User: The target is a ribosomal protein eL8/eL30/eS12/Gadd45 domain-containing protein from a Candidatus Woesearchaeota archaeon.

Target sequence: MKELKSLIEKGQVTVGTDLTLKNLRLGKIEKVLITKNCPADVREEILRFSDEVKIEQIDKTNIELGTICKKPYAISIIGYLKEK

Starting antibody heavy (HC) and light (LC) chains, each numbered sequentially: VH: EVQLQESGPSLVKPSQTLSLTCSVTGDSITSNFWSWIRKFPGNKLEYMGYIEAFGITSYHPSLKSRISITRDTSKNQYYLQLNSVTTEDTATYYCARSNGIYWGQGTSVTVSS VL: DIVLTQSPATLSVTPGDSVSLSCRASQSVLRGLHWYQQKSHESPRLLIKYASRSISGIPSRFSGSGSGTDFTLSINSVETEDFGMYFCQQDLFTPYTFGGGTKLEIK

Co-folded model of the target and the binder:
């Protein structure tokens, strides 16, 4: 999780559901992390990309992930960008 | 067609560092996840870790203090270093693309004094 | 770590038999469960991805089912080239883990 702060600073990840879904549809994401309490409808939307994108679940709530990302709100999803 | 090939020593002494190379042809190592997996005597498989875009890595927690996976994108190679090996690190080591379709042939490594 | 428990450990069959191999996860892995075959002196070969998705080049006699914690690999009419080890593997949670394997052997 310390590595996540560095990735955010370097612009190597997308933070939050809307931005991650946008970049998934553009084909720019290679992996998605979801929180253990990610809303089911969001999780199902993400799972539609499972053929092309790695999906992992972390043992964190969306409140915990929001804190890690230094955001005042809950974060359910992080997207990991492709290098190109 | 994507091909992976492991290379490195077949014998390493206890306390030394095991270093292996995976050479990849037919795909860029910047476009996918690249893994190291090992098979112990007795047919037990362990997923050691992987490297992804920007050199981001994920390691098995039991190996975290001893393992390093790195890459050289100009050579289209990625590497395993496992420090402070013991006889319990004796295994066949595989490199693989993480979607599981492409594997190297495996390289047998024995840790013995 | 997610523990994948495979049963039986060994399955002795005659060619032509149909068999089912079980994999149970210690907690739900959704559909992030994959099946591999490994014959002696060969690298693992992916048979089924994401619980039930077929892989190009794999005989149709291999099929997978299940979700959550209980998964099954089915082999309809086992052929002589099918004998070997079978492993399940999950990739929803890090570290990714393998099951202990089922050996399919000739009776």
């Amino acid at each position: 999780m310390k590595e996540l702060k560095s990735l955010i600073e370097k612009g190597q990840v997308t933070v939050g559901t809307d931005l991650t879904l946008k970049n998934l549809r553009l084909g720019k994401i290679e992996k998605v992390l979801i929180t253990k309490n990610c809303p089911a409808d969001v999780r199902e939307e993400i799972l539609r990309f499972s053929d092309e994108v790695k999906i992992e679940q972390i043992d964190k709530t969306n409140i915990e992930l929001g804190t890690i990302c230094k955001k005042p709100y809950a974060i359910s999803i992080i997207g990991y960008l492709k290098e190109k | 067609e994507v091909q992976l090939q492991e290379s490195g020593p077949s014998l390493v002494k206890p306390s030394q560092t095991l270093s292996l190379t995976c050479s990849v042809t037919g795909d860029s190592i910047t476009s996918n996840f690249w893994s190291w997996i090992r098979k112990f005597p007795g047919n037990k498989l362990e997923y050691m870790g992987y490297i992804e875009a920007f050199g981001i890595t994920s390691y098995h927690p039991s190996l975290k203090s001893r393992i390093s996976i790195t890459r050289d994108t100009s050579k289209n190679q990625y590497y395993l270093q496992l420090n402070s090996v013991t006889t319990e690190d004796t295994a066949t080591y595989y490199c693989a693309r993480s979607n599981g379709i492409y594997w190297g042939q495996g390289t047998s490594v024995t840790v013995s004094s | 770590d997610i523990v994948l428990t495979q049963s039986p450990a060994t399955l002795s069959v005659t060619p032509g038999d149909s068999v089912s191999l079980s994999c149970r996860a210690s907690q739900s892995v959704l559909r992030g469960l994959h099946w591999y075959q490994q014959k002696s002196h060969e690298s693992p070969r992916l048979l089924i991805k994401y619980a039930s998705r077929s892989i190009s080049g794999i005989p149709s006699r291999f099929s997978g089912s299940g979700s959550g914690t209980d998964f099954t690999l089915s082999i309809n009419s086992v052929e002589t080239e099918d004998f070997g080890m079978y492993f399940c593997q999950q990739d929803l949670f890090t570290p990714y883990t393998f099951g202990g394997g089922t050996k399919l052997e000739i009776k």

Reply: All structures and outcomes here are computed, not measured.

User: HC Glu52 salt-bridges target Lys31 but sits near Glu30, while HC Phe54 contacts target Gln12, Lys82 and Glu83. How does changing glutamate 52 to leucine and phenylalanine 54 to arginine affect binding?

Reply: Positively, the predictions suggest, making this the current lead. Leu52 packs against target Glu30 and Lys31, while Arg54 keeps the old neighbors and hydrogen-bonds to Lys82's backbone. Relieving charge repulsion may help, though neither change is isolated.

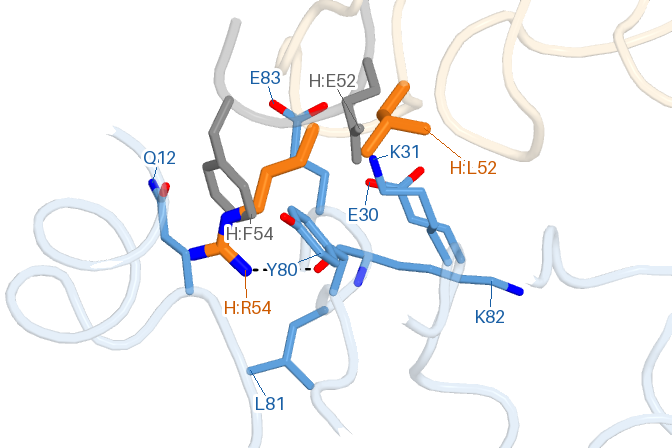
HC glutamate 52 to leucine and phenylalanine 54 to arginine (old gray, new orange), with target Glu30, Lys31 and Glu83 in blue. Throughout, dashed lines are the polar contacts of just the one model drawn; the text goes by what most predictions agree on, which may be fewer bonds.

User: LC Leu92 packs against target Glu56 and Gln57, with a backbone-to-backbone hydrogen bond to Gln57. Does leucine 92 to lysine make a weaker or stronger partner?

Reply: Much weaker, by prediction. No reliable binding arrangement emerges, perhaps because a charged, flexible side chain replaces leucine's packing poorly.

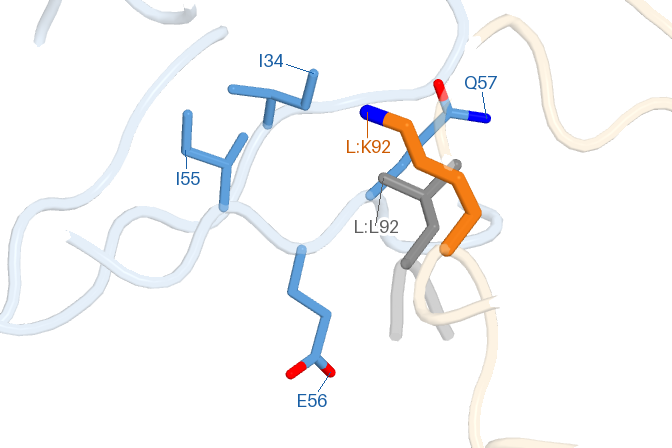
LC leucine 92 to lysine, with target Glu56 and Gln57.

User: LC Phe93 rests on target Gln57; LC Tyr96 contacts target Lys54 and hydrogen-bonds to Glu56. Could phenylalanine 93 to proline plus tyrosine 96 to methionine cost some grip?

Reply: Yes, the predicted grip loosens greatly, leaving the placement uncertain. Methionine lacks tyrosine's hydroxyl, and proline may distort the loop.

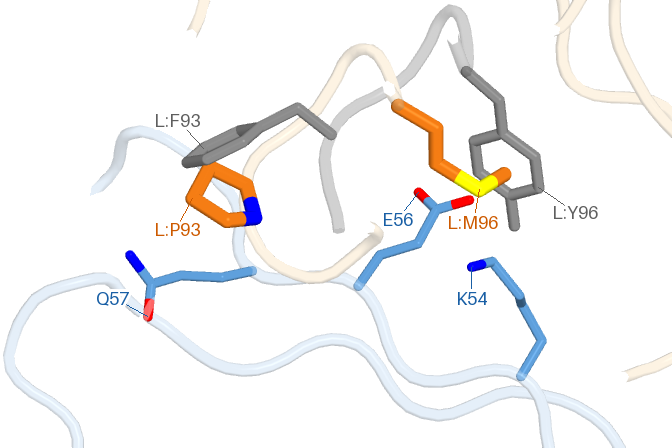
LC phenylalanine 93 to proline and tyrosine 96 to methionine, with target Lys54, Glu56 and Gln57.

User: HC Ser98 grazes target Lys54, and LC Arg31 salt-bridges target Glu44. Is serine 98 to aspartate with arginine 31 to lysine a gain or a loss?

Reply: A large predicted loss. Neither new residue holds a steady contact. The vanished salt bridge may matter, but so may the added negative charge.

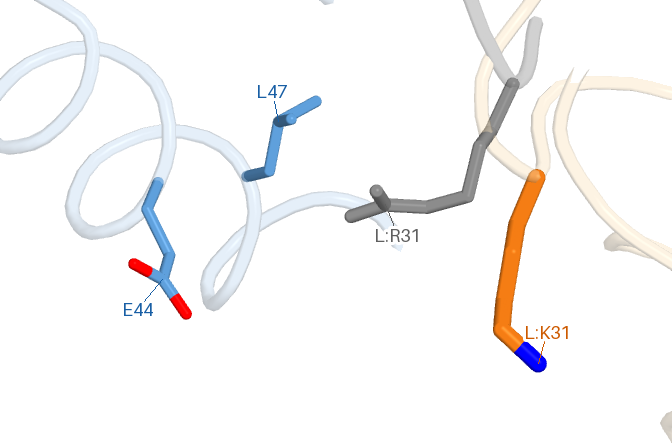
LC arginine 31 to lysine, with target Glu44 and Leu47.

User: LC Tyr50 lies against target Ser50. What is the impact of tyrosine 50 to glutamate?

Reply: Positive in the model, so this becomes the current lead. Glutamate hydrogen-bonds to target Ser50, which apparently outweighs approaching the like-charged Asp51.

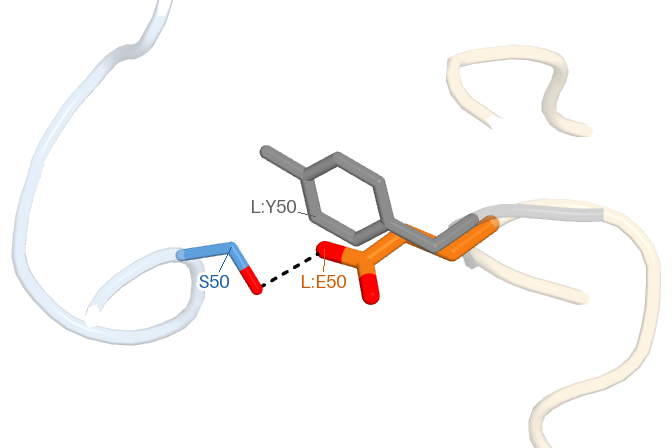
LC tyrosine 50 to glutamate, with target Ser50.

User: HC Leu52 packs against target Glu30 and Lys31, while LC Arg31 now lacks a steady contact. Is the variant with leucine 52 to arginine and arginine 31 to valine weaker or stronger?

Reply: Far weaker, as modelled. Arg52 salt-bridges target Glu30 and touches Tyr80, but HC Ala53 loses its backbone hydrogen bond to Glu30, and LC Val31 finds no stable partner. Arginine may be too long for position 52.

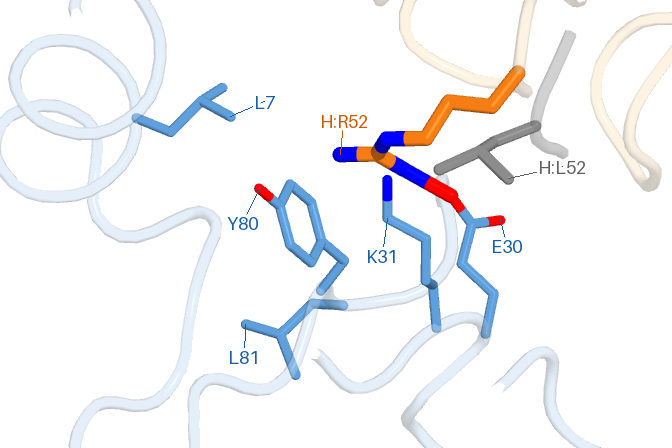
HC leucine 52 to arginine, with target Glu30, Lys31 and Tyr80.

User: LC framework residue Lys49 brushes target Ser50 and Asp51. Could lysine 49 to arginine, with HC leucine 52 to asparagine, loosen the grip?

Reply: Yes, the computed grip slackens sharply, with no dependable placement. Polar asparagine may lose leucine's packing on target Glu30 and Lys31, though either change could be responsible.

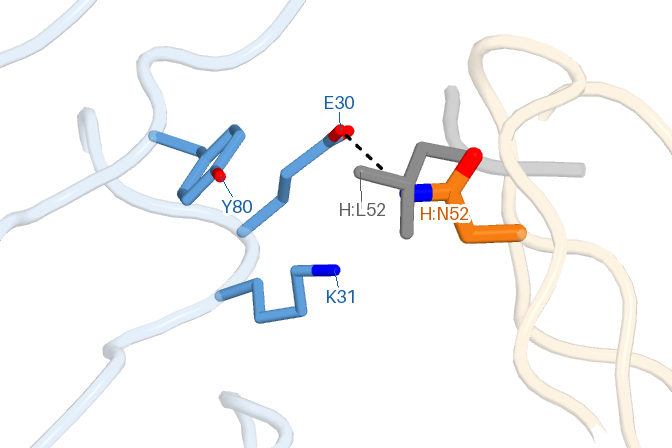
HC leucine 52 to asparagine, with target Glu30 and Lys31.

User: LC Leu30 skims target Arg43 and Gln57. Is leucine 30 to tyrosine, with LC leucine 92 to isoleucine, a gain or a loss?

Reply: A heavy loss is predicted. Tyr30 hydrogen-bonds to target Arg43, but Ile92 keeps only its backbone bond, and LC Asp91 loses its salt bridge to target Lys54. Those losses probably outweigh the new bond.

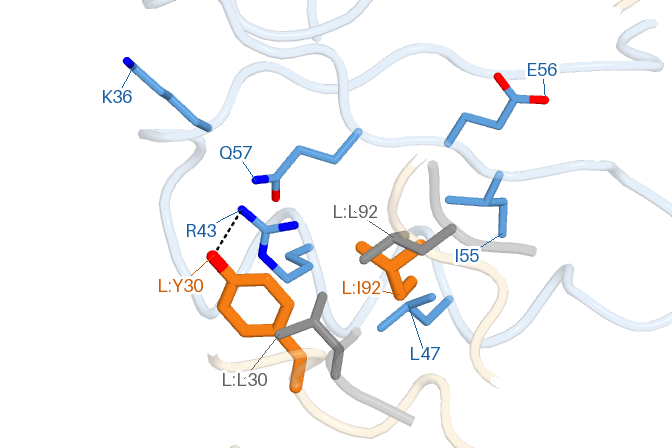
LC leucine 30 to tyrosine and leucine 92 to isoleucine, with target Arg43, Glu56 and Gln57.

User: How does LC leucine 92 to histidine, beside target Glu56 and Gln57, affect binding?

Reply: Negatively, the model suggests. Histidine adds hydrogen bonds to target Gln57 and Ile55's backbone but stops packing against Glu56. Polar bonds seem not to compensate for leucine's fit.

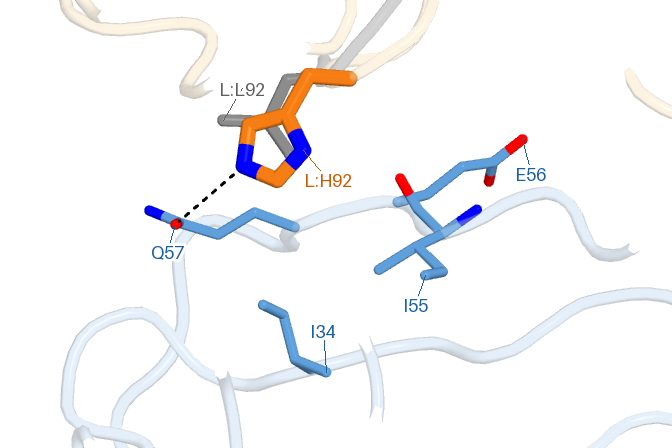
LC leucine 92 to histidine, with target Ile55, Glu56 and Gln57.

User: At the same spot, does LC leucine 92 to proline make a weaker or stronger partner?

Reply: A much weaker one is expected. Proline keeps the backbone bond and touches target Leu47, but both it and LC Tyr96 lose contact with target Glu56. Its rigid ring may shift the loop.

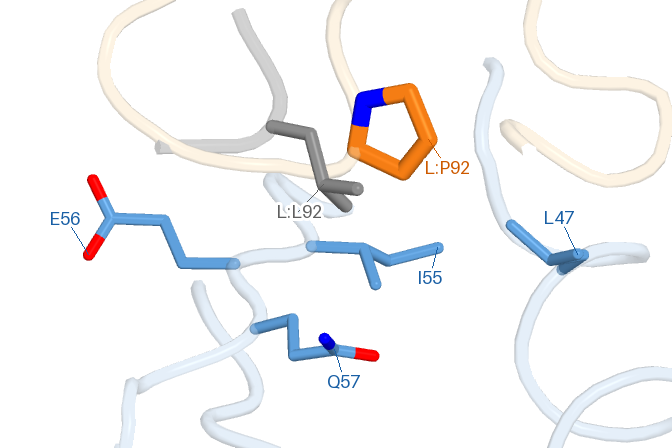
LC leucine 92 to proline, with target Leu47, Glu56 and Gln57.

User: LC Leu92 and Phe93 both touch target Gln57. Could leucine 92 to asparagine plus phenylalanine 93 to tyrosine cost some grip?

Reply: Yes, a great deal in the prediction, which settles on no convincing complex. Losing leucine is the likelier cause, given the earlier variants.

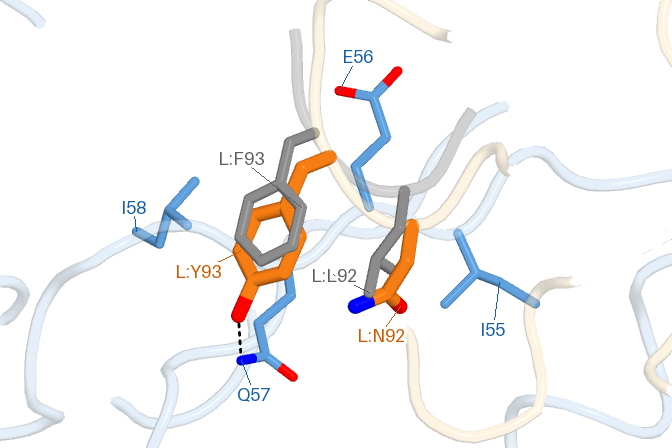
LC leucine 92 to asparagine and phenylalanine 93 to tyrosine, with target Glu56 and Gln57.

User: HC Ile56 packs against target Leu7 and Tyr80. Is isoleucine 56 to valine, with LC phenylalanine 93 to glutamine, a gain or a loss?

Reply: A predicted loss. Valine keeps both neighbors and glutamine hydrogen-bonds to target Gln57, but LC Leu92 slips off target Glu56. Smaller valine may also cover its hydrophobic patch less fully.

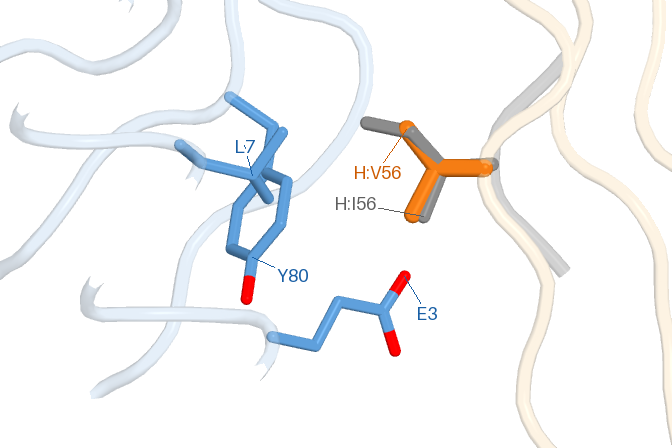
HC isoleucine 56 to valine, with target Leu7 and Tyr80.

User: HC Asn99 has no steady contact, and LC Phe93 rests on target Gln57. What is the impact of asparagine 99 to arginine with phenylalanine 93 to isoleucine?

Reply: Positive, by prediction, and both changes join the current lead. Arg99 packs against target Asp51, Ile93 only grazes Gln57, and LC Tyr96 gains a hydrogen bond to target Lys54. Arginine plausibly suits that acidic patch, but its contribution isn't isolated.

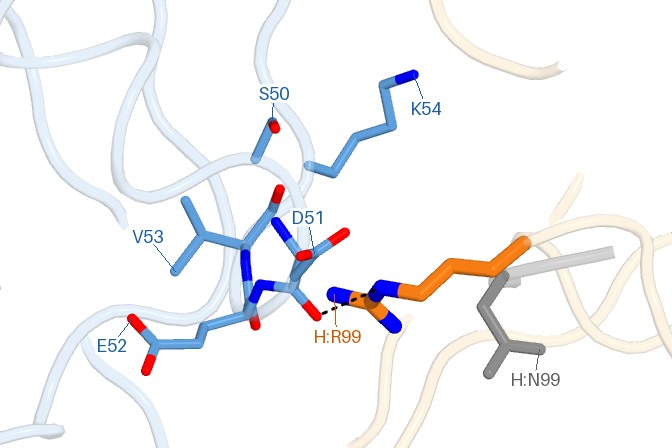
HC asparagine 99 to arginine, with target Asp51 and Glu52.

User: HC Tyr50 hydrogen-bonds to target Lys31 and Glu56, and HC Arg99 touches target Asp51. Is tyrosine 50 to serine with arginine 99 to tyrosine weaker or stronger?

Reply: Far weaker, as computed. Tyr99 hydrogen-bonds to the backbone of target Glu52 and Lys54, but HC Ser50 loses both of tyrosine's bonds, probably being too short.

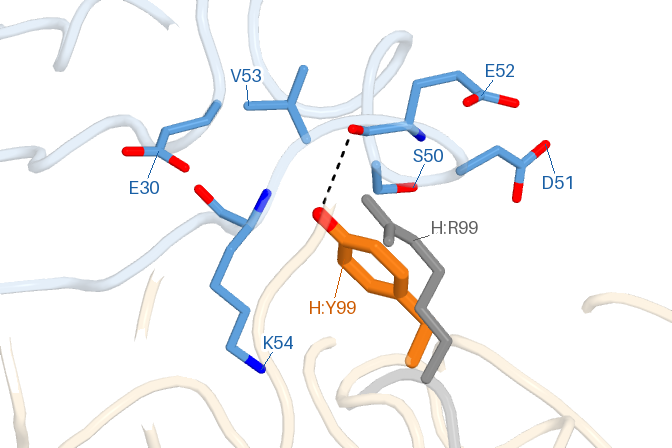
HC arginine 99 to tyrosine, with target Asp51, Glu52 and Lys54.

User: LC Leu30 now packs against target Arg43. Could leucine 30 to isoleucine cost some grip?

Reply: No, the predicted grip stays about the same, and the current lead stands. Similarly sized isoleucine makes the same contact.

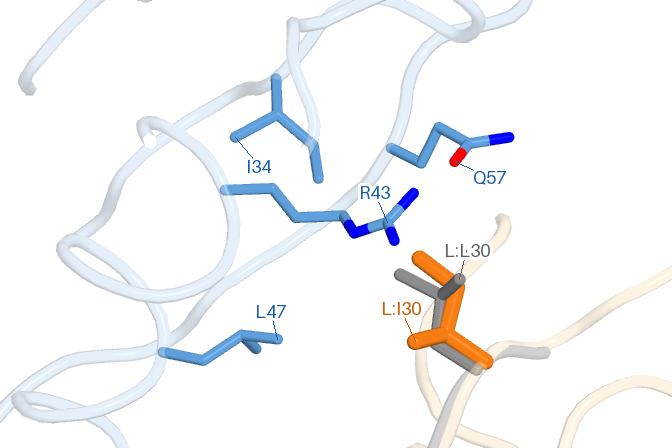
LC leucine 30 to isoleucine, with target Arg43.

User: Which design comes out best?

Reply: The one with HC Leu52, Arg54 and Arg99 plus LC Glu50 and Ile93, predicted to bind far better than the start: VH: EVQLQESGPSLVKPSQTLSLTCSVTGDSITSNFWSWIRKFPGNKLEYMGYILARGITSYHPSLKSRISITRDTSKNQYYLQLNSVTTEDTATYYCARSRGIYWGQGTSVTVSS VL: DIVLTQSPATLSVTPGDSVSLSCRASQSVLRGLHWYQQKSHESPRLLIKEASRSISGIPSRFSGSGSGTDFTLSINSVETEDFGMYFCQQDLITPYTFGGGTKLEIK

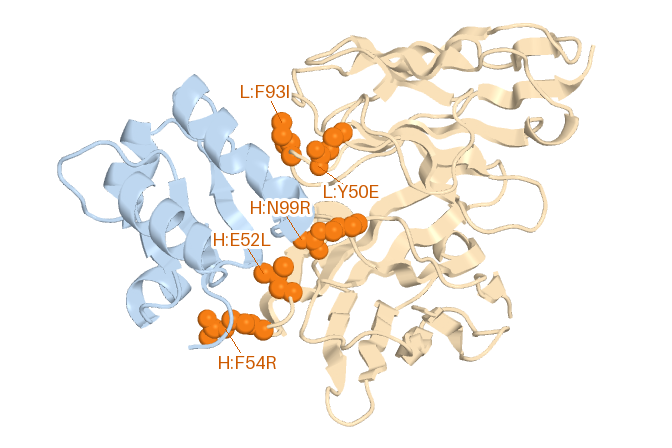
The final complex, target pale blue and binder pale orange, with changed side chains as orange spheres.

User: What does this target want from a binder?

Reply: Along target Lys54 to Gln57, the predictions favor leucine's shape at LC 92, an acidic LC Asp91, and hydrogen-bonding tyrosines at HC 50 and LC 96. They favor hydrophobic HC Leu52 against target Glu30 and Lys31, HC Arg54 near target Glu83, and HC Ile56 on target Leu7 and Tyr80. Target Asp51 draws the positive HC Arg99, LC Lys49 and LC Arg53, while target Ser50 suits hydrogen-bonding LC Glu50. LC Arg31 pairs with target Glu44, and LC 30 accepts leucine or isoleucine.

The predictions discourage replacing LC Leu92 and, less certainly because those changes came paired, HC Leu52 or either tyrosine. Avoid trading established packing for extra polar bonds in this core.